# Designing a minibinder for phosphoribosyl-AMP cyclohydrolase

The target is phosphoribosyl-AMP cyclohydrolase from *Syntrophotalea carbinolica*.

Target sequence: MIQIDFEKMGGLVPAIIQDYQTNEVLMVAFIDEKALKLTLETGKTWLFSRSRNKHWMKGEQSGNTQEVQEVYTDCDADALVIKVKQNGGAACHTGNRSCFYVRWEDGAWVEHSEPLFDPDEVYKK

Starting binder: GESEEEEEELSKSERALLRQFRFPNFRKEFLKMLEKAERGVTLEELKKEAEEADDDILFNYYVFYYFYRKKGSAEELRRLAERLERIIESQ

Here is the predicted structure of the unmutated complex.
Amino acid sequence: MIQIDFEKMGGLVPAIIQDYQTNEVLMVAFIDEKALKLTLETGKTWLFSRSRNKHWMKGEQSGNTQEVQEVYTDCDADALVIKVKQNGGAACHTGNRSCFYVRWEDGAWVEHSEPLFDPDEVYKK
Amino acid sequence: GESEEEEEELSKSERALLRQFRFPNFRKEFLKMLEKAERGVTLEELKKEAEEADDDILFNYYVFYYFYRKKGSAEELRRLAERLERIIESQ
Repeated sequence: MIQIDFEKMGGLVPAIIQDYQTNEVLMVAFIDEKALKLTLETGKTWLFSRSRNKHWMKGEQSGNTQEVQEVYTDCDADALVIKVKQNGGAACHTGNRSCFYVRWEDGAWVEHSEPLFDPDEVYKK
Repeated sequence: GESEEEEEELSKSERALLRQFRFPNFRKEFLKMLEKAERGVTLEELKKEAEEADDDILFNYYVFYYFYRKKGSAEELRRLAERLERIIESQ
């Protein structure tokens, strides 16, 4: 049976979180075996906070929860793709639906941020 | 005519806040930050607390920060929050 290889990365595997309908990549997390077990058992994505040394369900406090639809591993079983139904408007704490809103263009990193709550507007004041 | 207008009078960002307010844990944390701000806790102190917590709490802080600054005072933000709570209660 295929076993997820947590040992390669010191107890962690990278997990790519994708919108299950659009395939938009929403975020990347590094999760341990317990987080994966909780994710599969509850049907919601669970993460690990290194700063708090604590597992937590993504969106529990914000409403931006992620309902698991499909889970894939790669050929070496050392990475995951988790396709989710993203509740709320933002997978990213910046208020963007995706954390991947900065694109390399013509030798520079360019922001394509579209948050409904634009913190940069208020910081300029 | 004089249809149900309260939700329709909200700005685009305020309608987004209403959607987040429907999540009880978000609403509770938002109102807790508001209560702290009403008692003189600064936005910088609230930011530090959120950064030490997790990305959910940090998201909640940035939503709070945006509306606090846009409204200009805790009093004005309290009025908005009470309006949103009335809309939710009526549904």

All structures and outcomes here are computed predictions, not laboratory measurements.

## The binder's edges and helix 5

The first variant changes alanine 53 to glutamate, in helix 4, and aspartate 54 to asparagine, in the following loop. Predicted binding is about the same, so the parent sequence stays. The salt bridge to the target's Arg52 simply moves from position 54 to Glu53, while Asn54 still rests against the target's Trp56.

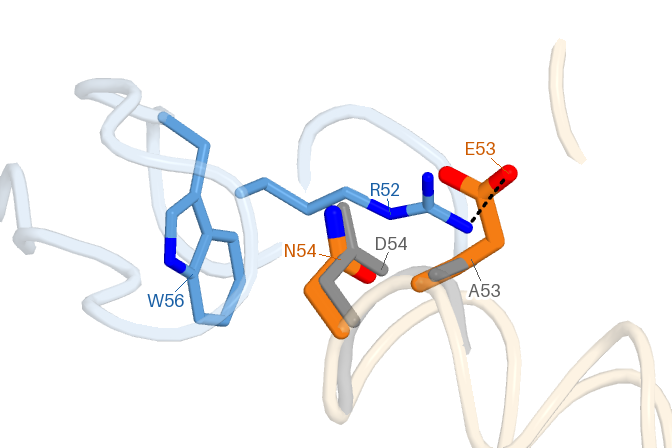
Alanine 53 to glutamate and aspartate 54 to asparagine near the target's Arg52 and Trp56, with old side chains gray, new ones orange and target residues blue. These views use one predicted model apiece and draw its polar contacts as dashes; only those that persist from model to model count as bonds in the text.

Next come leucine 17 to isoleucine, asparagine 25 to threonine, leucine 58 to asparagine and tyrosine 62 to histidine. Computed binding drops sharply, with no reliable bound structure. In the parent, Asn25 hydrogen-bonds to the target's Glu60 backbone, and Leu58 and Tyr62 cover its His93. Either patch could be responsible.

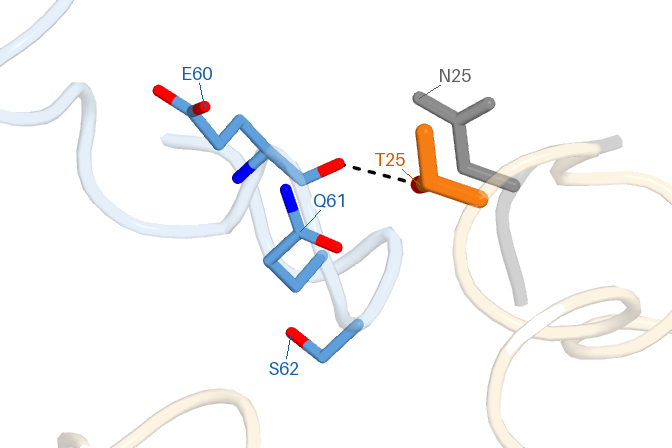
Asparagine 25 to threonine, beside the target's Glu60, Gln61 and Ser62.

With leucine 58 to alanine and phenylalanine 67 to tyrosine, both in helix 5, predicted binding is weaker. Ala58 still meets the target's His93 but offers less nonpolar surface, and Tyr67 only grazes the target's Phe117. Contacts with the target's Val122 and Tyr123 also thin out.

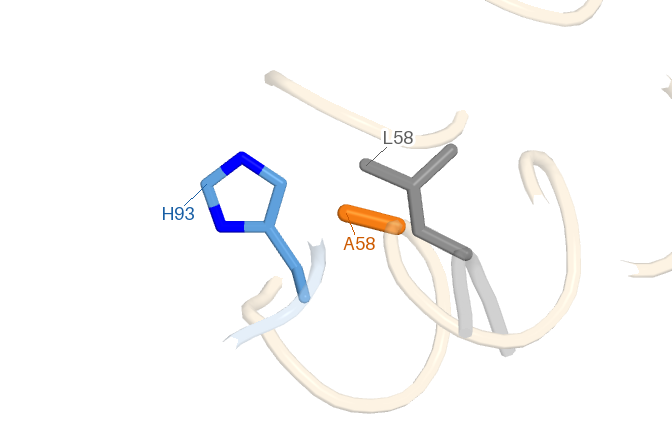
Leucine 58 to alanine, against the target's His93.

Helix 5 then takes isoleucine 57 to methionine, valine 63 to alanine, arginine 69 to lysine and lysine 70 to glutamine. Computed binding goes up, and this becomes the parent sequence. The first three keep their target partners (Gln61, Phe117 and Val122), while Gln70 brushes the target's Lys125. Elsewhere, backbone hydrogen bonds from helix 4 replace the salt bridge to the target's Arg52, and binder Phe59 reaches the target's Leu116. The helix may seat better, though no single replacement can be credited.

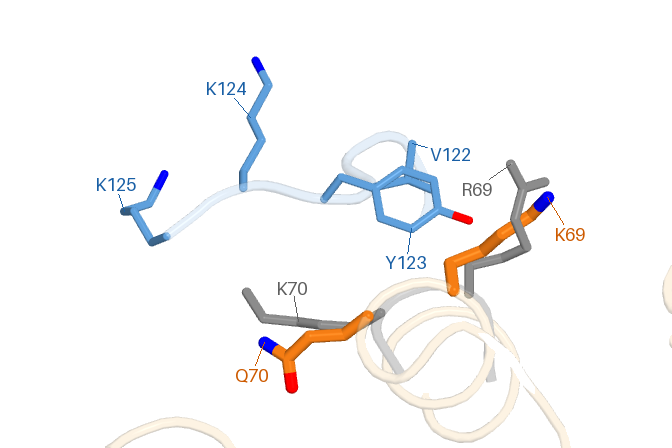
Arginine 69 to lysine and lysine 70 to glutamine, near the target's Val122 to Lys125.

## Aromatic side chains and their neighbors

Changing phenylalanine 59 to threonine and glutamine 70 to aspartate makes predicted binding much weaker, leaving no dependable complex. Phe59, on helix 5, lies among the target's Ala90, His93, Gly95, Leu116 and Phe117. Small, polar threonine probably cannot fill that space, and is a likelier cause than peripheral Asp70.

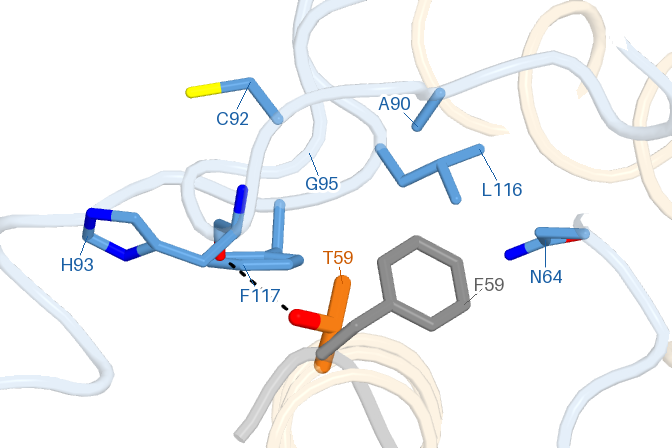
Phenylalanine 59 to threonine, among target residues including Ala90, His93 and Phe117.

Phenylalanine 26 to tyrosine, in helix 3, is paired with glutamate 52 to glutamine. Computed binding falls steeply, and the binder's placement becomes uncertain. The parent's Phe26 packs against the target's Ser62, and its Glu52 binds the target's Arg52 through the backbone. These contacts do not explain why such modest replacements cost so much.

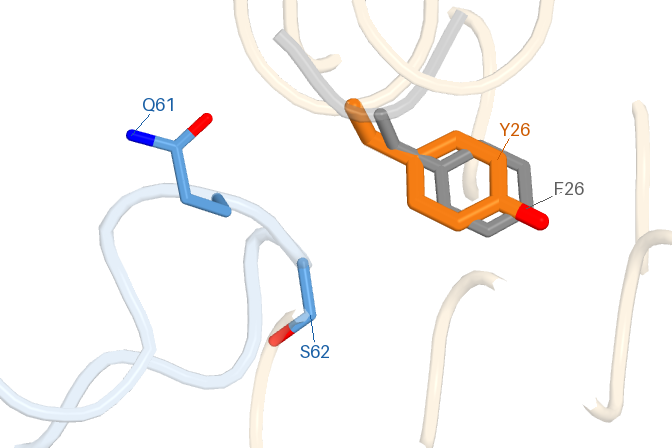
Phenylalanine 26 to tyrosine, beside the target's Gln61 and Ser62.

With phenylalanine 23 to histidine, in a loop, and tyrosine 62 to arginine, predicted binding is stronger, and both are carried forward. His23 sits on the target's Gly63 as phenylalanine did. Position 62 trades the target's His93 for Thr94, where a long, flexible side chain may fit better, although the two effects cannot be separated.

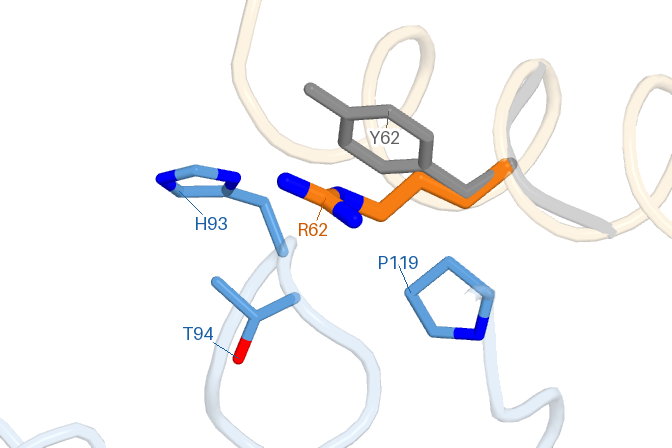
Tyrosine 62 to arginine, near the target's His93, Thr94 and Pro119.

The next variant combines phenylalanine 59 to leucine with arginine 62 to tyrosine. Computed binding goes far down, and no convincing complex forms. Earlier parents accommodated Tyr62, so suspicion falls on Leu59, which is hydrophobic but lacks the broad ring that lay against the target's His93 and Phe117.

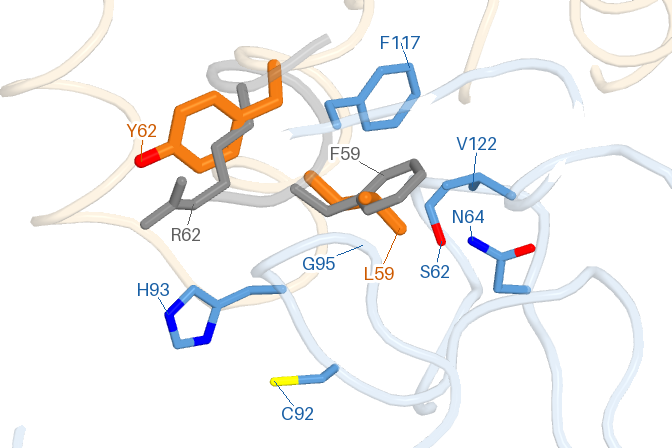
Phenylalanine 59 to leucine and arginine 62 to tyrosine, near the target's His93, Gly95 and Phe117.

## The target's loop around Gln61

Aspartate 56 to asparagine and asparagine 60 to aspartate shift a negative charge one turn along helix 5. Predicted binding is far weaker, without a trustworthy structure. The parent's Asp56 forms a salt bridge with the target's Lys58 and hydrogen-bonds to its backbone from Gly59 to Gln61, which binder Asn60 also grips at Gln61. The charge's exact location seems to matter.

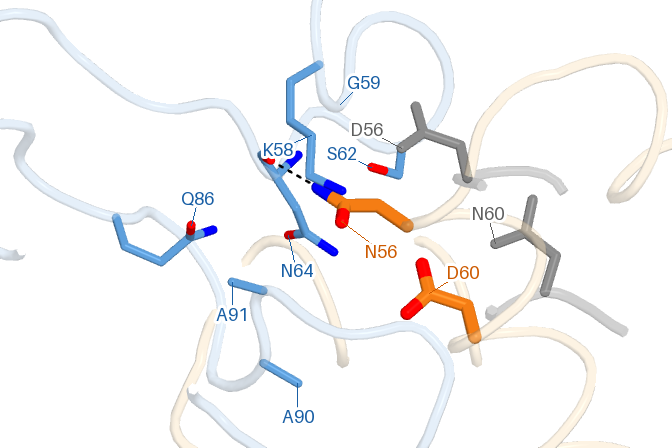
Aspartate 56 to asparagine and asparagine 60 to aspartate, near the target's Lys58, Gly59 and Ser62.

Serine 13 to asparagine, in helix 2, comes with glutamate 29 to asparagine, in helix 3. Computed binding goes up, giving a new parent sequence. Position 13 remains marginal, but Asn29 hydrogen-bonds to both the backbone and side chain of the target's Gln61, which glutamate hardly reached. An amide can donate as well as accept hydrogen bonds, plausibly suiting this spot. Binder Gln20 and Arg62 also gain bonds, to the target's Asn64 and Leu116 backbone respectively, while Phe26 loses a backbone bond.

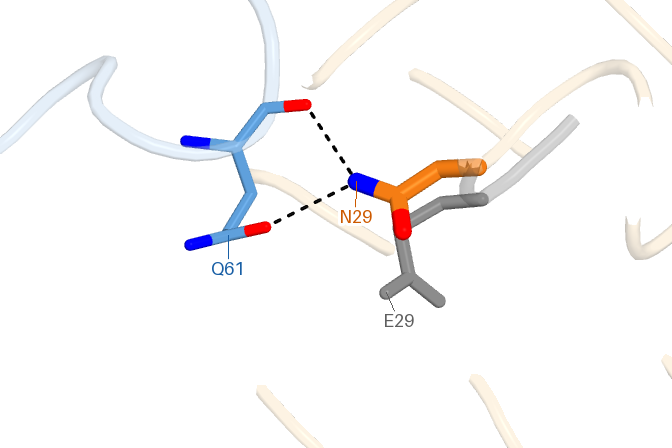
Glutamate 29 to asparagine, beside the target's Gln61.

## Around the target's Phe117

Threonine 42 to serine and phenylalanine 67 to methionine leave predicted binding essentially unchanged, and neither is kept. Position 42 lies in a loop with no lasting target contact. Met67 takes over the packing against the target's Phe117, suggesting that a ring is optional here.

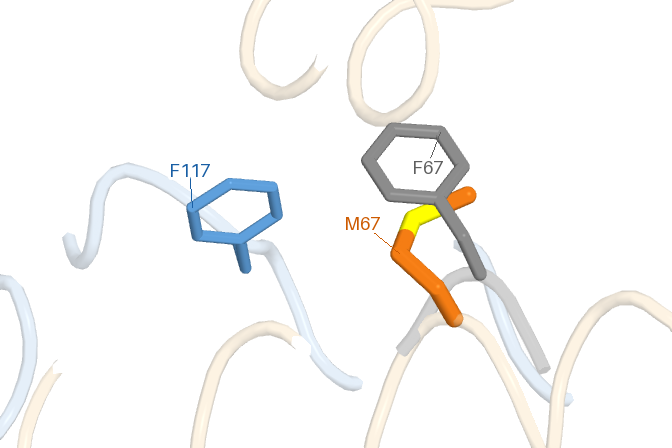
Phenylalanine 67 to methionine, against the target's Phe117.

With leucine 17 to asparagine and phenylalanine 59 to leucine, computed binding plunges and the complex is no longer reliably modelled. Both original residues pack against the target's Phe117. Polar Asn17 could hurt that patch, but Leu59 has now accompanied this result with two different partners.

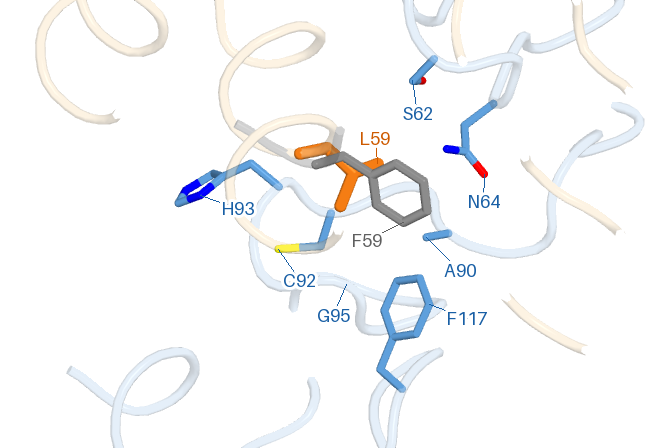
Phenylalanine 59 to leucine, among target residues including Asn64, Ala90 and Phe117.

One variant brings together asparagine 29 to serine, aspartate 56 to glutamine, asparagine 60 to leucine and tyrosine 66 to tryptophan. Predicted binding is much weaker, with no credible placement. The first three alter hydrogen-bond partners of the target's Gln61, and the last enlarges a ring set against its Phe117, Asp118 and Val122. The blame cannot be divided.

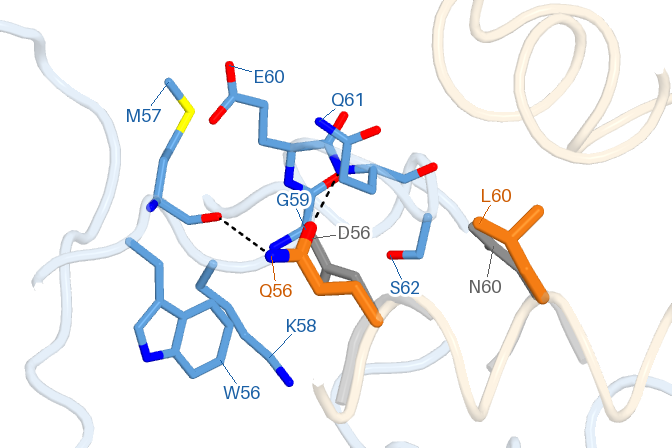
Aspartate 56 to glutamine and asparagine 60 to leucine, along the target's Trp56 to Ser62.

For leucine 17 to tyrosine with phenylalanine 67 to isoleucine, computed binding goes down. Tyr17 maintains helix 2's contact with the target's Phe117, but Ile67 loses its own, perhaps because the branched side chain has too little reach.

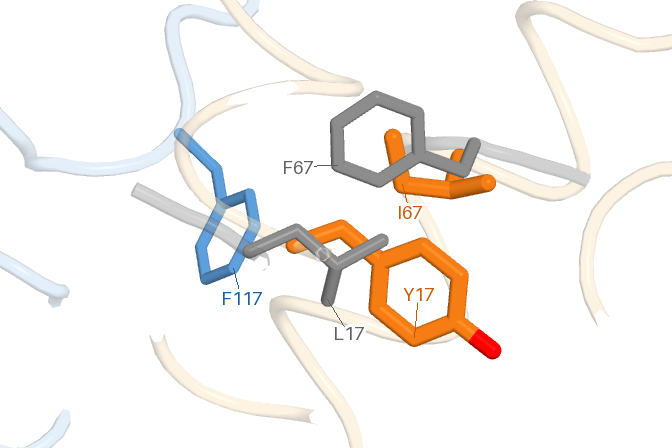
Leucine 17 to tyrosine and phenylalanine 67 to isoleucine, around the target's Phe117.

Leucine 17 to phenylalanine and arginine 62 to lysine give weaker predicted binding. Phe17 still meets the target's Phe117. In this parent, Arg62 hydrogen-bonds to the target backbone at Thr94, Leu116 and Phe117, whereas Lys62 bonds to the target's His93 instead. Arginine's broad guanidinium group seems to offer more than charge alone.

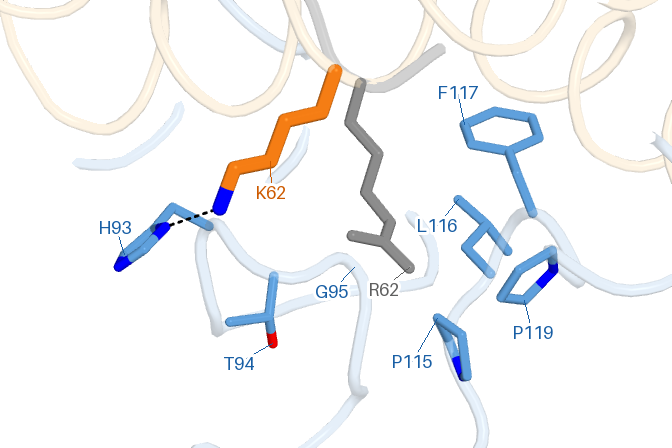
Arginine 62 to lysine, near the target's His93, Thr94, Leu116 and Phe117.

## Across both sides of the interface

When aspartate 56 to tyrosine joins arginine 62 to asparagine, computed binding drops heavily and no well-supported complex remains. Bulky, neutral tyrosine cannot form the salt bridge to the target's Lys58, and asparagine is probably too short to span arginine's backbone partners.

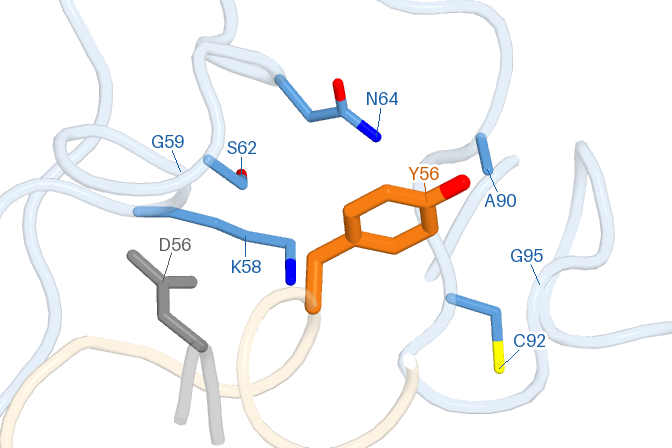
Aspartate 56 to tyrosine, near the target's Lys58, Gly59 and Ser62.

Another variant carries alanine 16 to leucine, phenylalanine 26 to tyrosine, aspartate 54 to asparagine and phenylalanine 67 to glutamate. Predicted binding is weaker. Leu16 and the charged Glu67 both give up packing on the target's Phe117, a plausible cause. Asn54 touches the target's Trp56, and Tyr26 stays on its Ser62, so that tyrosine does not by itself rule out a complex.

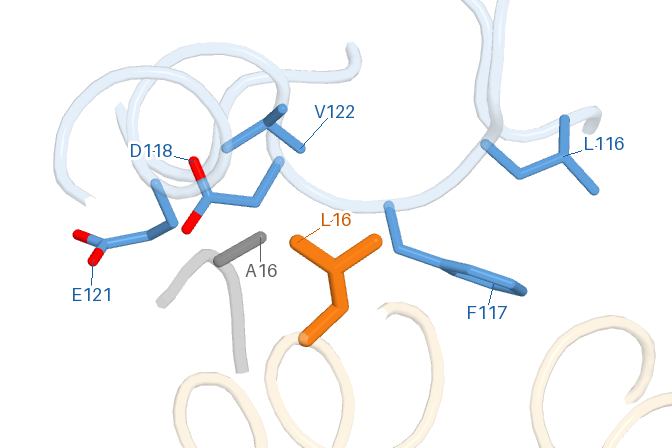
Alanine 16 to leucine, near the target's Leu116, Phe117 and Asp118.

With glutamate 52 to proline, aspartate 56 to serine, arginine 62 to leucine and phenylalanine 67 to tryptophan, computed binding goes down a long way. Ser56 retains a bond to the target's Gly59 but loses the salt bridge and the other backbone bonds. Leu62 packs on the target's His93, and its side chain cannot hydrogen-bond. Trp67 still reaches the target's Phe117, while helix 4's backbone bonds to the target's Arg52 disappear.

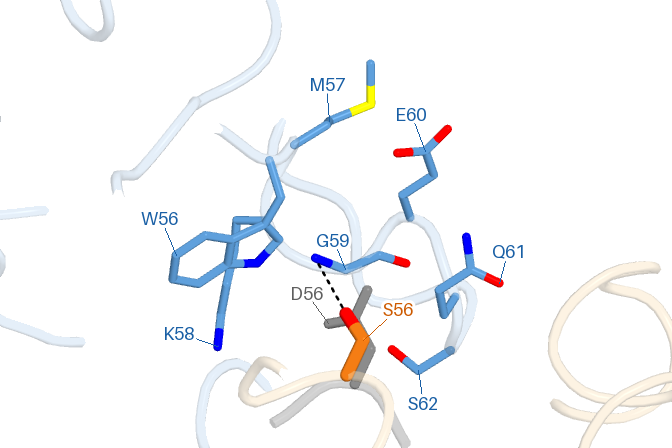
Aspartate 56 to serine, along the target's Trp56 to Ser62.

Arginine 19 to phenylalanine, asparagine 25 to isoleucine, asparagine 60 to serine and alanine 63 to lysine make predicted binding far weaker. Phe19 gains packing on the target's Gly88, but Ile25 and Ser60 lose the bonds to its Glu60 and Gln61 backbone. Lys63 also puts a charged side chain against the target's nonpolar Phe117, which may add to the cost.

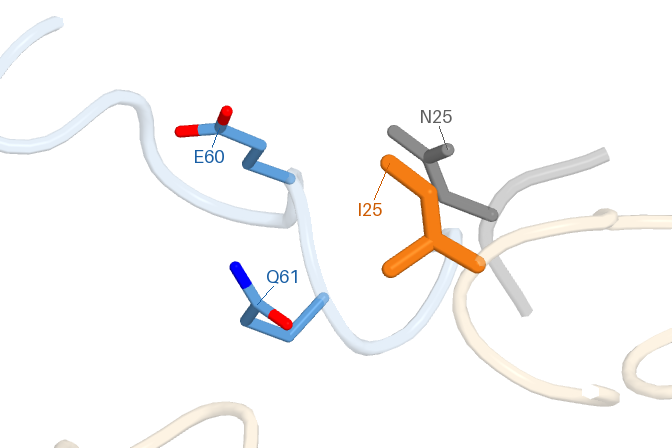
Asparagine 25 to isoleucine, beside the target's Glu60 and Gln61.

## What this target wants

The best design is the parent sequence that acquired Asn13 and Asn29. It also carries His23, Met57, Arg62, Ala63, Lys69 and Gln70, and its predicted binding is much stronger than the starting binder's.

Final binder: GESEEEEEELSKNERALLRQFRHPNFRKNFLKMLEKAERGVTLEELKKEAEEADDDMLFNYRAFYYFYKQKGSAEELRRLAERLERIIESQ

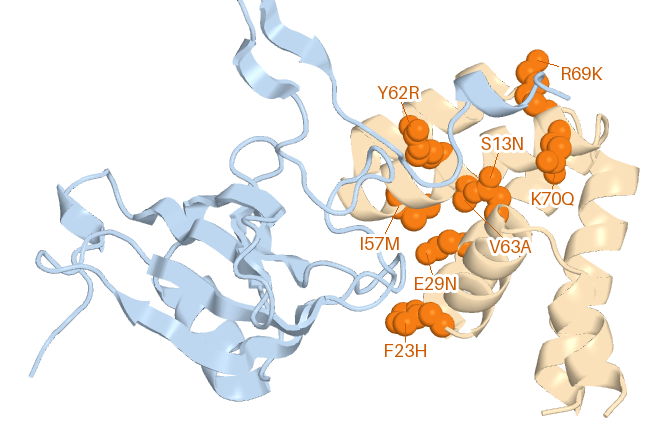
The final complex, with the target pale blue, the binder pale orange and side chains that differ from the start as orange spheres.

The predictions favor short polar side chains along the target's loop from Lys58 to Asn64. Binder Asp56 supplies a negative charge and backbone hydrogen bonds, supported by the amides of Gln20, Asn25, Asn29 and Asn60.

Around the target's Phe117, they favor phenylalanine at binder position 59, leucine at 17, alanine at 16 and 63, and phenylalanine or methionine at 67. Binder Arg62 links the target backbone at Thr94 to that at Leu116 and Phe117, while Leu58 covers the target's His93 and Tyr66 its Val122.

Replacements came in groups, so individual roles remain inferences. Still, every variant that altered Asp56, Phe59 or Asn60 had far weaker predicted binding. The predictions argue against disturbing those residues, shortening Arg62, or putting charged side chains at binder positions 63 and 67.